Biochemist: The target is diphthamide biosynthesis protein 3 from Saccharomycetales yeast, and the binder is a nanobody.

Target: MVLYDEIDLEDMSFDSESNTFFYPCPCGDQFQVSVDKLMDDSADMHIAACPNCGLEVSVRFEPDYLYELTGRQPEAQSVPEEVYV

Starting nanobody: QVQLVESGGGVVQPGRSLRLSCAASGSTDSIASMGWYRQAPGKQRELVASIFIDVPYTNYADSVKGRFTISRDNSKNTMYLQMNSLKPEDTAVYYCYAVSLIGSSRRSREFEKYWGQGTQVTVSS

Predicted structure:
Amino acid sequence: MVLYDEIDLEDMSFDSESNTFFYPCPCGDQFQVSVDKLMDDSADMHIAACPNCGLEVSVRFEPDYLYELTGRQPEAQSVPEEVYV
Amino acid sequence: QVQLVESGGGVVQPGRSLRLSCAASGSTDSIASMGWYRQAPGKQRELVASIFIDVPYTNYADSVKGRFTISRDNSKNTMYLQMNSLKPEDTAVYYCYAVSLIGSSRRSREFEKYWGQGTQVTVSS
């Protein structure tokens, strides 16, 4: 696998209508990756691909940034076991 | 500014080969990628092949995979398209393109595309 670059999610442009992040591709189009794909914990790394040329970048992000921006979380630990008043 | 000049087009019989060249001049040190599009009469322009400067990555249209090879001579700012096993369906005007980075910030990264004048390839018996 040949990656063009490793980029931070914070540097991508977010489109809330499609729930997709975009970043300029050196082919003149854009890399893109959906929120659903970023939330998929089964992947070894998070990839944004350009639909025009097929080039790929890896995407770094803090999970909290993604969750704050989208209001979504992957499957998480249950609430604390006990809450005492 | 980037200027692109294509050469190597012509008329050939099916099954034969041609090699296209694209020479880049001007502000070439910002070029991030180069490649070829083609346009047959009455059809939309389609991407044929791409080559990237900073990574060992090439991309091909499915219709040309295994027959066409894109390459670059790093010392001459020249890109080539070797076209083998040509078919009548490959008949088109072939356009060289280059993409230059014109914005220097990761958040403000901006690219501009430049085009050659085109070279005719005709595959006919």

Where do they meet?

Structural biologist: Mainly at the target's Pro24–Gly28 and Asn52–Leu55 stretches, with Val2, Tyr4 and the acidic Asp5, Glu10 and Asp11 also involved. Numbering is sequential along each chain, not an antibody scheme. All structures and binding changes here are computed, not measured.

Biochemist: The first variant has F52E, Y57R, Y97L and F111L. Binder Phe52 and Tyr57, in CDR2, cover target Pro26, Cys27 and Cys53–Leu55. In CDR3, Tyr97 grazes Cys27 and Phe111 lies on Pro24–Pro26. Is association less stable?

Structural biologist: Yes, far less in the prediction, with no reliable pose. Losing aromatic rings and putting charges on a largely nonpolar patch are plausible causes. The starting design remains our template, the best so far.

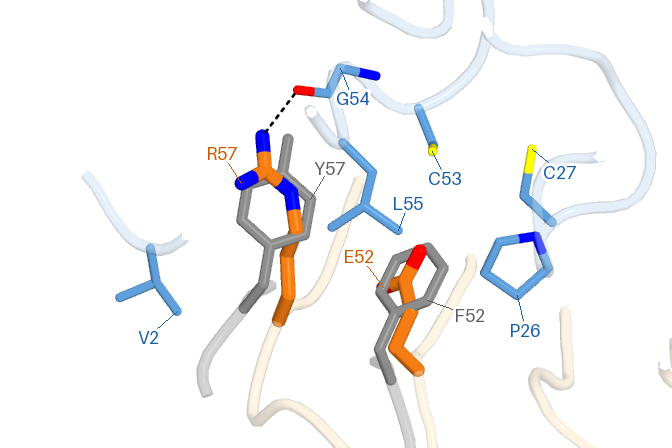
Y57R and F52E near target Pro26, Cys27 and Cys53–Leu55, with old side chains gray, new ones orange and target residues blue. Each close-up shows one of several predicted models, with close polar atoms joined by dashes; the description keeps to bonds found in a majority of the models.

Biochemist: Next, I53Y and R107K. Binder Ile53 has no steady partner, while Arg107 bonds to target Glu10's backbone and salt-bridges Asp11. Does this bind more tightly?

Structural biologist: Yes, it is predicted to, and becomes the template. Lys107 keeps only the salt bridge, Tyr53 makes no lasting contact, and binder Arg106 gains a backbone hydrogen bond to target Tyr23. These contacts don't clearly explain the gain.

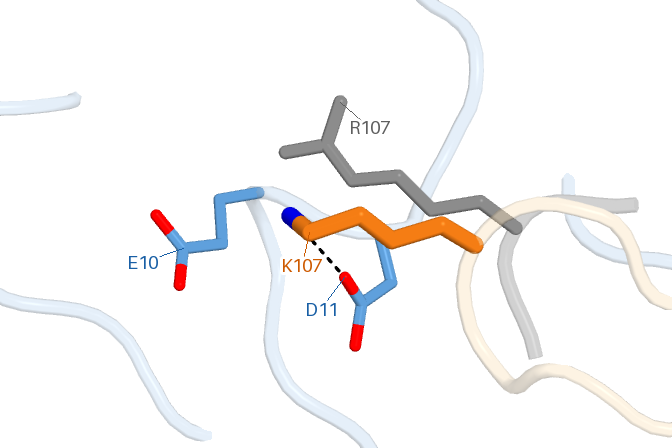
R107K beside target Glu10 and Asp11.

Biochemist: Do A32Y and Y57M weaken the interaction? Binder Ala32, in CDR1, touches target Pro26; Tyr57 packs against Val2, Cys53 and Leu55 and hydrogen-bonds to Cys53's backbone.

Structural biologist: Yes, greatly, in the model, which finds no convincing arrangement. Methionine lacks tyrosine's hydroxyl, and a ring at 32 may crowd the proline.

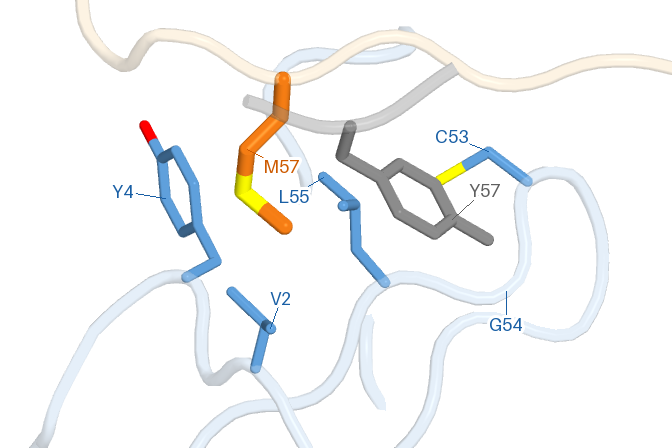
Y57M near target Val2, Tyr4 and Cys53–Leu55.

Biochemist: Binder Ser33 hydrogen-bonds to target Pro26's backbone, beside Phe111's patch. Do S33E and F111L destabilize the complex?

Structural biologist: Yes, predicted stability drops sharply and placement is uncertain. Glutamate may bury a charge, and leucine offers the prolines no flat face.

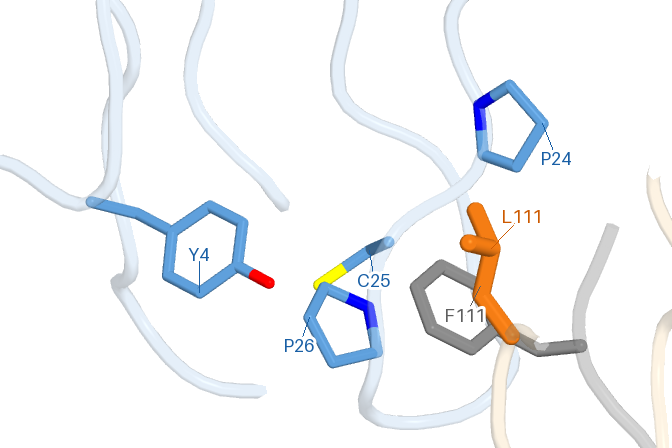
F111L near target Tyr4 and Pro24–Pro26.

Biochemist: Binder Asn59 touches target Cys53, and Val99 rests on Pro26–Gly28. Is binding tighter with N59M and V99K?

Structural biologist: No, much looser by prediction, without a dependable pose. Longer side chains, one charged, may not fit so near the target's backbone.

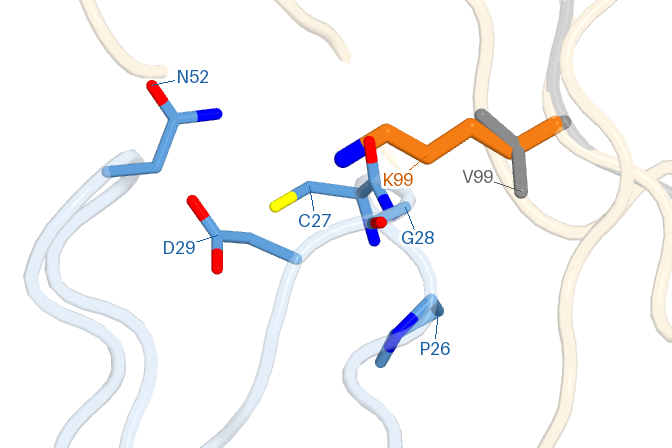
V99K, laid onto the earlier design's pose, near target Pro26–Asp29 and Asn52.

Biochemist: Then F52W and R109K. Binder Phe52 spans target Pro26, Cys27, Cys53 and Leu55, and Arg109 leans on Pro24. Does the interaction weaken?

Structural biologist: Yes, the computed loss is large, and docking is unresolved. Both keep their chemical class, so shape may matter: tryptophan could be too broad between those loops.

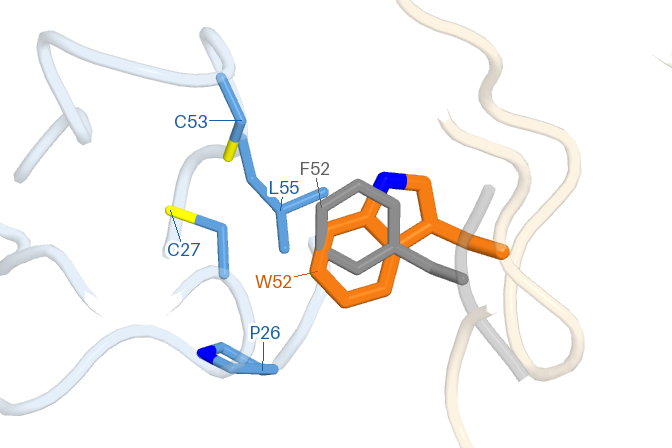
F52W among target Pro26, Cys27, Cys53 and Leu55.

Biochemist: V99N, K107R, F111Y and K113R all sit in CDR3. The old residues meet target Pro26–Gly28, Asp11, Pro24–Pro26 and Gly28, respectively. Is association less stable?

Structural biologist: Yes, it is predicted to be. Yet binder Asn99 and Arg113 hydrogen-bond to target Cys27's backbone, Arg107 salt-bridges Glu10 and Asp11, and Tyr111 keeps the ring's packing. The contacts don't account for the decline.

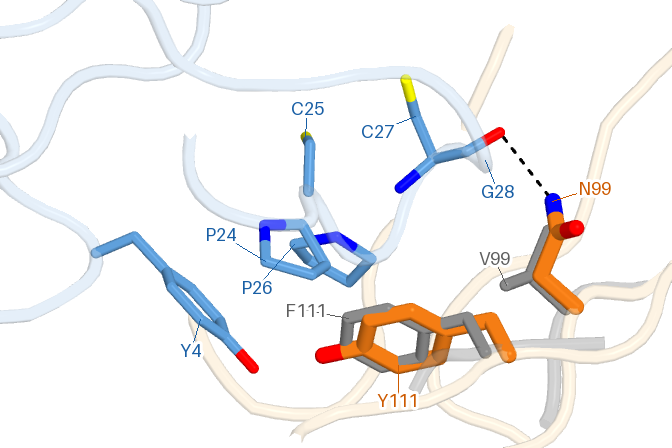
F111Y and V99N near target Tyr4 and Pro24–Gly28.

Biochemist: Do D54E and Y57V tighten binding? Binder Asp54 just brushes target Tyr4, and Tyr57 holds Val2, Cys53 and Leu55.

Structural biologist: No, modelled binding is far weaker. Glu54 hydrogen-bonds to target Tyr4, but Val57 reaches only Leu55, and binder Asn59 leaves Cys53. Shortening residue 57 probably costs more than the new bond returns.

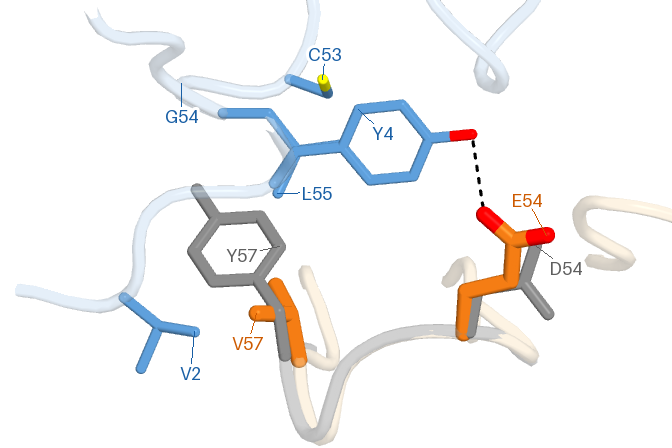
Y57V and D54E near target Val2, Tyr4 and Cys53–Leu55.

Biochemist: Y57F and N59I replace binder residues that both touch target Cys53, the tyrosine through a backbone hydrogen bond too. Does the interaction suffer?

Structural biologist: Yes, the prediction is weaker. Phe57 packs as tyrosine does and Ile59 still touches Cys53, but that hydrogen bond disappears. This suggests the hydroxyl matters, though the pair doesn't isolate it.

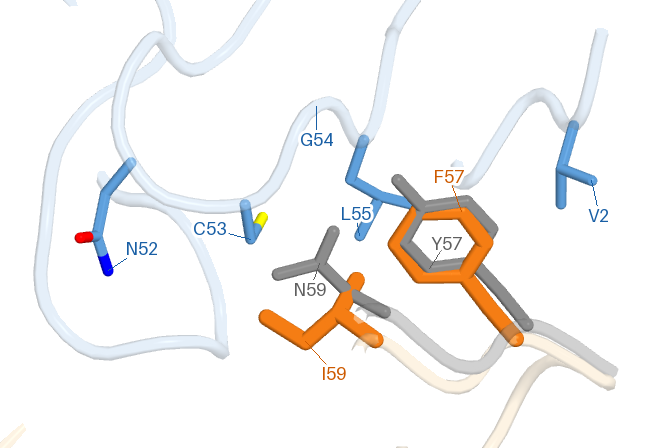
Y57F and N59I near target Val2 and Asn52–Leu55.

Biochemist: What about S33T and R109H, where serine bonds to target Pro26's backbone and arginine packs on Pro24? Less stable?

Structural biologist: Yes, as computed. Thr33 keeps the bond and adds target Cys27, while His109 shifts to Tyr23. Binder Ala32, Val55 and Arg106 lose their hold on target Pro26, Val2 and Asp5, respectively, which may outweigh the gains.

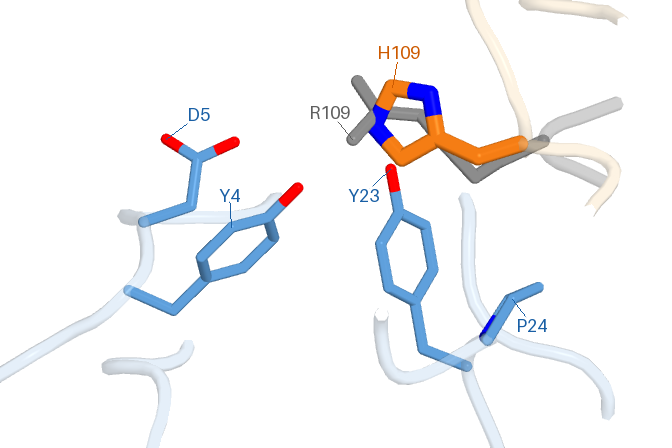
R109H near target Tyr4, Asp5, Tyr23 and Pro24.

Biochemist: Now S33G, F52L, V55I and R106Y. Binder Ser33 and Phe52 share target Pro26, Val55 touches Val2 and Tyr4, and Arg106 bonds with Asp5, Glu6 and Tyr23. Is binding tighter?

Structural biologist: No, it is expected to be much looser, and no pose is trustworthy. A hydroxyl, a central ring and a positive charge go together, so the cause is ambiguous.

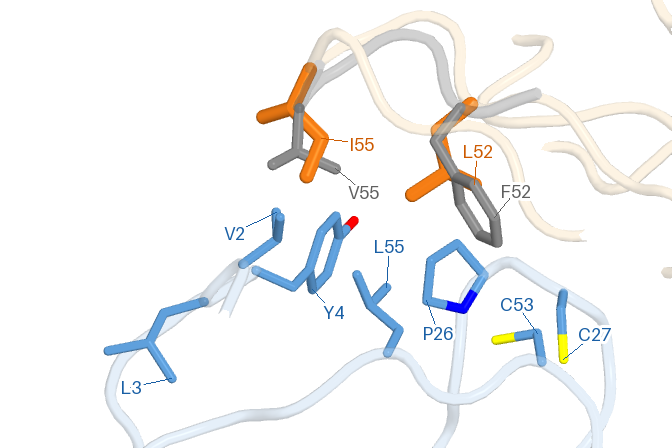
F52L and V55I near target Val2–Tyr4, Pro26, Cys27, Cys53 and Leu55.

Biochemist: Do P56A, Y57G, R109G and F111W weaken things? Binder Pro56 skims target Val2, Tyr57 grips Cys53 and Leu55, and Arg109 and Phe111 share Pro24.

Structural biologist: Yes, severely in the prediction, leaving the orientation unclear. The glycines remove contacting side chains and probably loosen both loops.

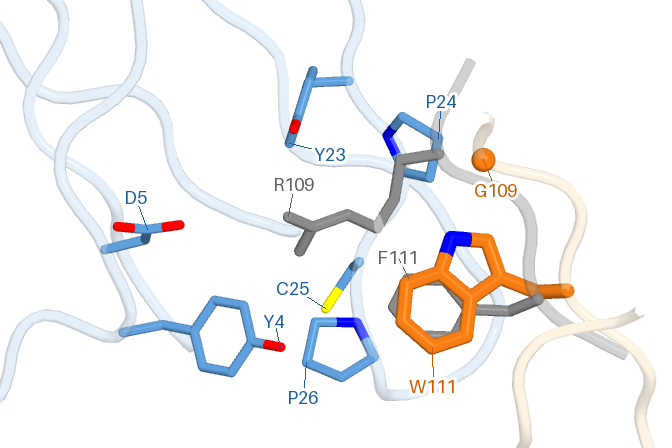
F111W and R109G, laid onto the earlier design's pose, near target Tyr4, Asp5 and Tyr23–Pro26.

Biochemist: Take F52L, K107S, R109S and K113D. The phenylalanine bridges the target's cysteine loops, and the basic residues meet its Asp11, Pro24 and Gly28. Is the complex destabilized?

Structural biologist: Yes, heavily, by prediction, with no credible docking. Besides losing the ring, CDR3 becomes much less positive, which likely suits this acidic target poorly.

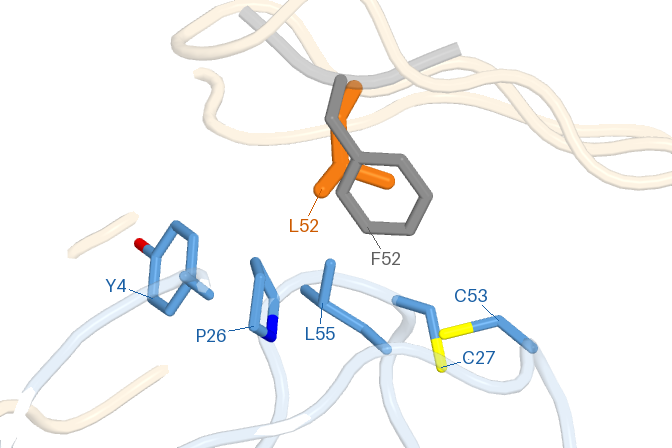
F52L near target Tyr4, Pro26, Cys27, Cys53 and Leu55.

Biochemist: Next come S33M, Y53S, V99N and F111Y. Binder Ser33, Val99 and Phe111 converge on target Pro26, while Tyr53 has no steady partner. Does this bind more tightly?

Structural biologist: Yes, predicted binding tightens, making this the template. Met33 packs against target Pro26 and Cys27, Asn99 hydrogen-bonds to Pro26's backbone, and Tyr111 covers Cys25 and Pro26; Ser53 has no lasting contact. Binder Tyr57 and Asn59 gain backbone bonds to target Gly54 and Cys53, and framework Leu47 reaches Cys53, though the Asp5 and Asp11 salt bridges go.

A snugger fit around the cysteine loops may be responsible. V99N and F111Y also appear in the weaker variant with K107R and K113R, so context matters and no substitution earns sole credit.

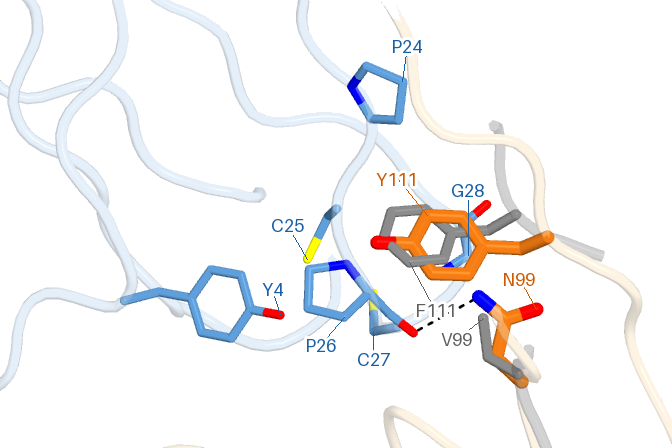
V99N and F111Y near target Tyr4 and Pro24–Gly28.

Biochemist: Binder Tyr57 now hydrogen-bonds along target Cys53–Leu55, and Arg106 touches Asp11. Do Y57T and R106E weaken the interaction?

Structural biologist: Yes, in the model. Thr57 hardly reaches target Val2 and Leu55, Glu106 only grazes Asp11, and binder Phe52 loses Cys27. Threonine seems too short to replace tyrosine's bonds, and glutamate may repel the aspartate.

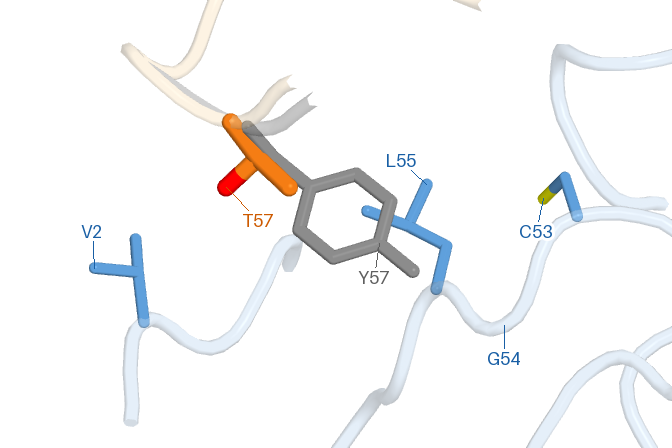
Y57T near target Val2 and Cys53–Leu55.

Biochemist: And F52I, Y57V, R106K and R109M? Both rings touch target Leu55, Arg106 meets Asp11, and Arg109 packs on Pro24 and hydrogen-bonds to Tyr23. Is association less stable?

Structural biologist: Yes, computed stability falls steeply, and no pose stands out. Small branched side chains probably cannot cover what the CDR2 rings cover.

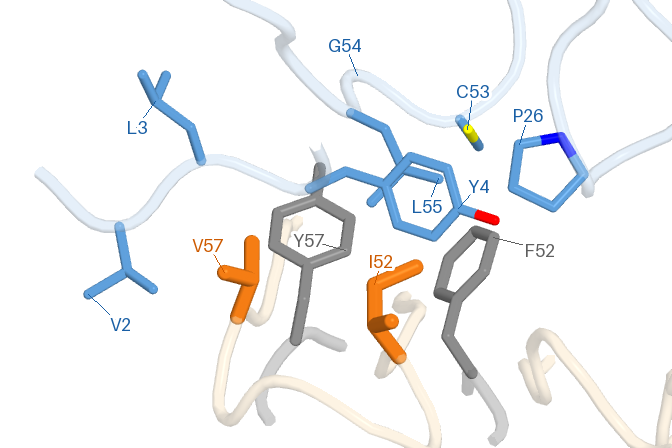
Y57V and F52I near target Val2–Tyr4, Pro26 and Cys53–Leu55.

Biochemist: Consider N59K, Y97R, N99L and R106Y. Binder Asn59, Tyr97 and Asn99 bond to the backbone of target Cys53, Cys27 and Pro26, respectively, and Arg106 touches Asp11. Is binding tighter?

Structural biologist: No, far looser as predicted, with placement in doubt. Leucine's side chain cannot hydrogen-bond, and lysine and arginine may fit poorly at those backbone sites.

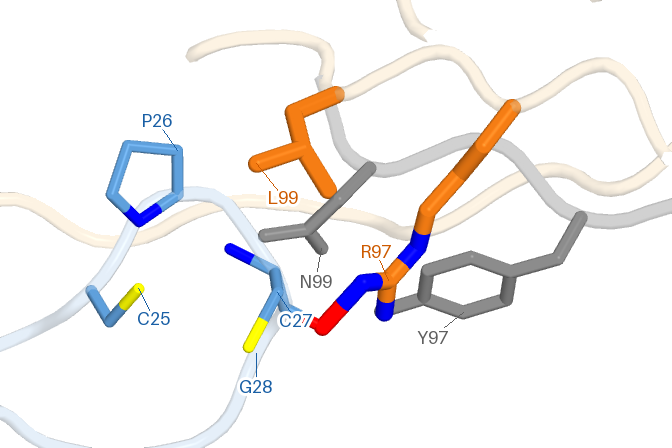
N99L and Y97R near target Cys25–Gly28.

Biochemist: Do A32W, N99I, R109M and K113T weaken the interaction? Binder Ala32 brushes target Pro26, Asn99 bonds to it, Arg109 holds Tyr23 and Pro24, and Lys113 touches Gly28.

Structural biologist: Yes, greatly, according to the prediction, which gives no firm geometry. Added bulk, lost hydrogen bonds and reduced positive charge could each contribute.

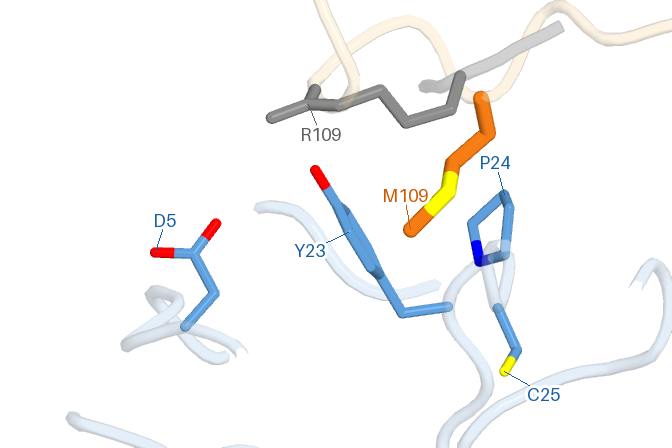
R109M, laid onto the earlier design's pose, near target Asp5 and Tyr23–Cys25.

Biochemist: Which design is best overall?

Structural biologist: The template carrying S33M, I53S, V99N, R107K and F111Y. It is predicted to bind better than the start, with moderate confidence in its interface.

Final nanobody: QVQLVESGGGVVQPGRSLRLSCAASGSTDSIAMMGWYRQAPGKQRELVASIFSDVPYTNYADSVKGRFTISRDNSKNTMYLQMNSLKPEDTAVYYCYANSLIGSSRKSREYEKYWGQGTQVTVSS

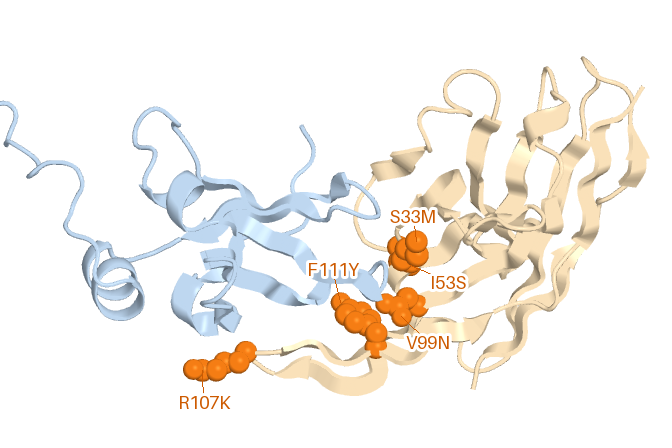
The final complex, with the target pale blue, the binder pale orange and side chains that differ from the start as orange spheres.

Biochemist: So what does this target want?

Structural biologist: The predictions favor nonpolar cover over its cysteine loops, edged with hydrogen bonds to their backbone. On the binder, that means phenylalanine at 52, an aromatic ring at 111 and, in the best combination, methionine at 33, all around target Pro26. Tyr57 and Asn59 bond to the target's Cys53–Leu55 stretch, and Tyr97 and Asn99 to Cys27 and Pro26. Basic residues at 106, 107, 109 and 113 suit the acidic target, although salt bridges alone don't track the outcomes.

The predictions argue against replacing binder Phe52 or Tyr57, adding bulk at 32, putting charges on the central patch, or stripping CDR3 of positive charge. Since the substitutions come in groups, each of these preferences is an inference.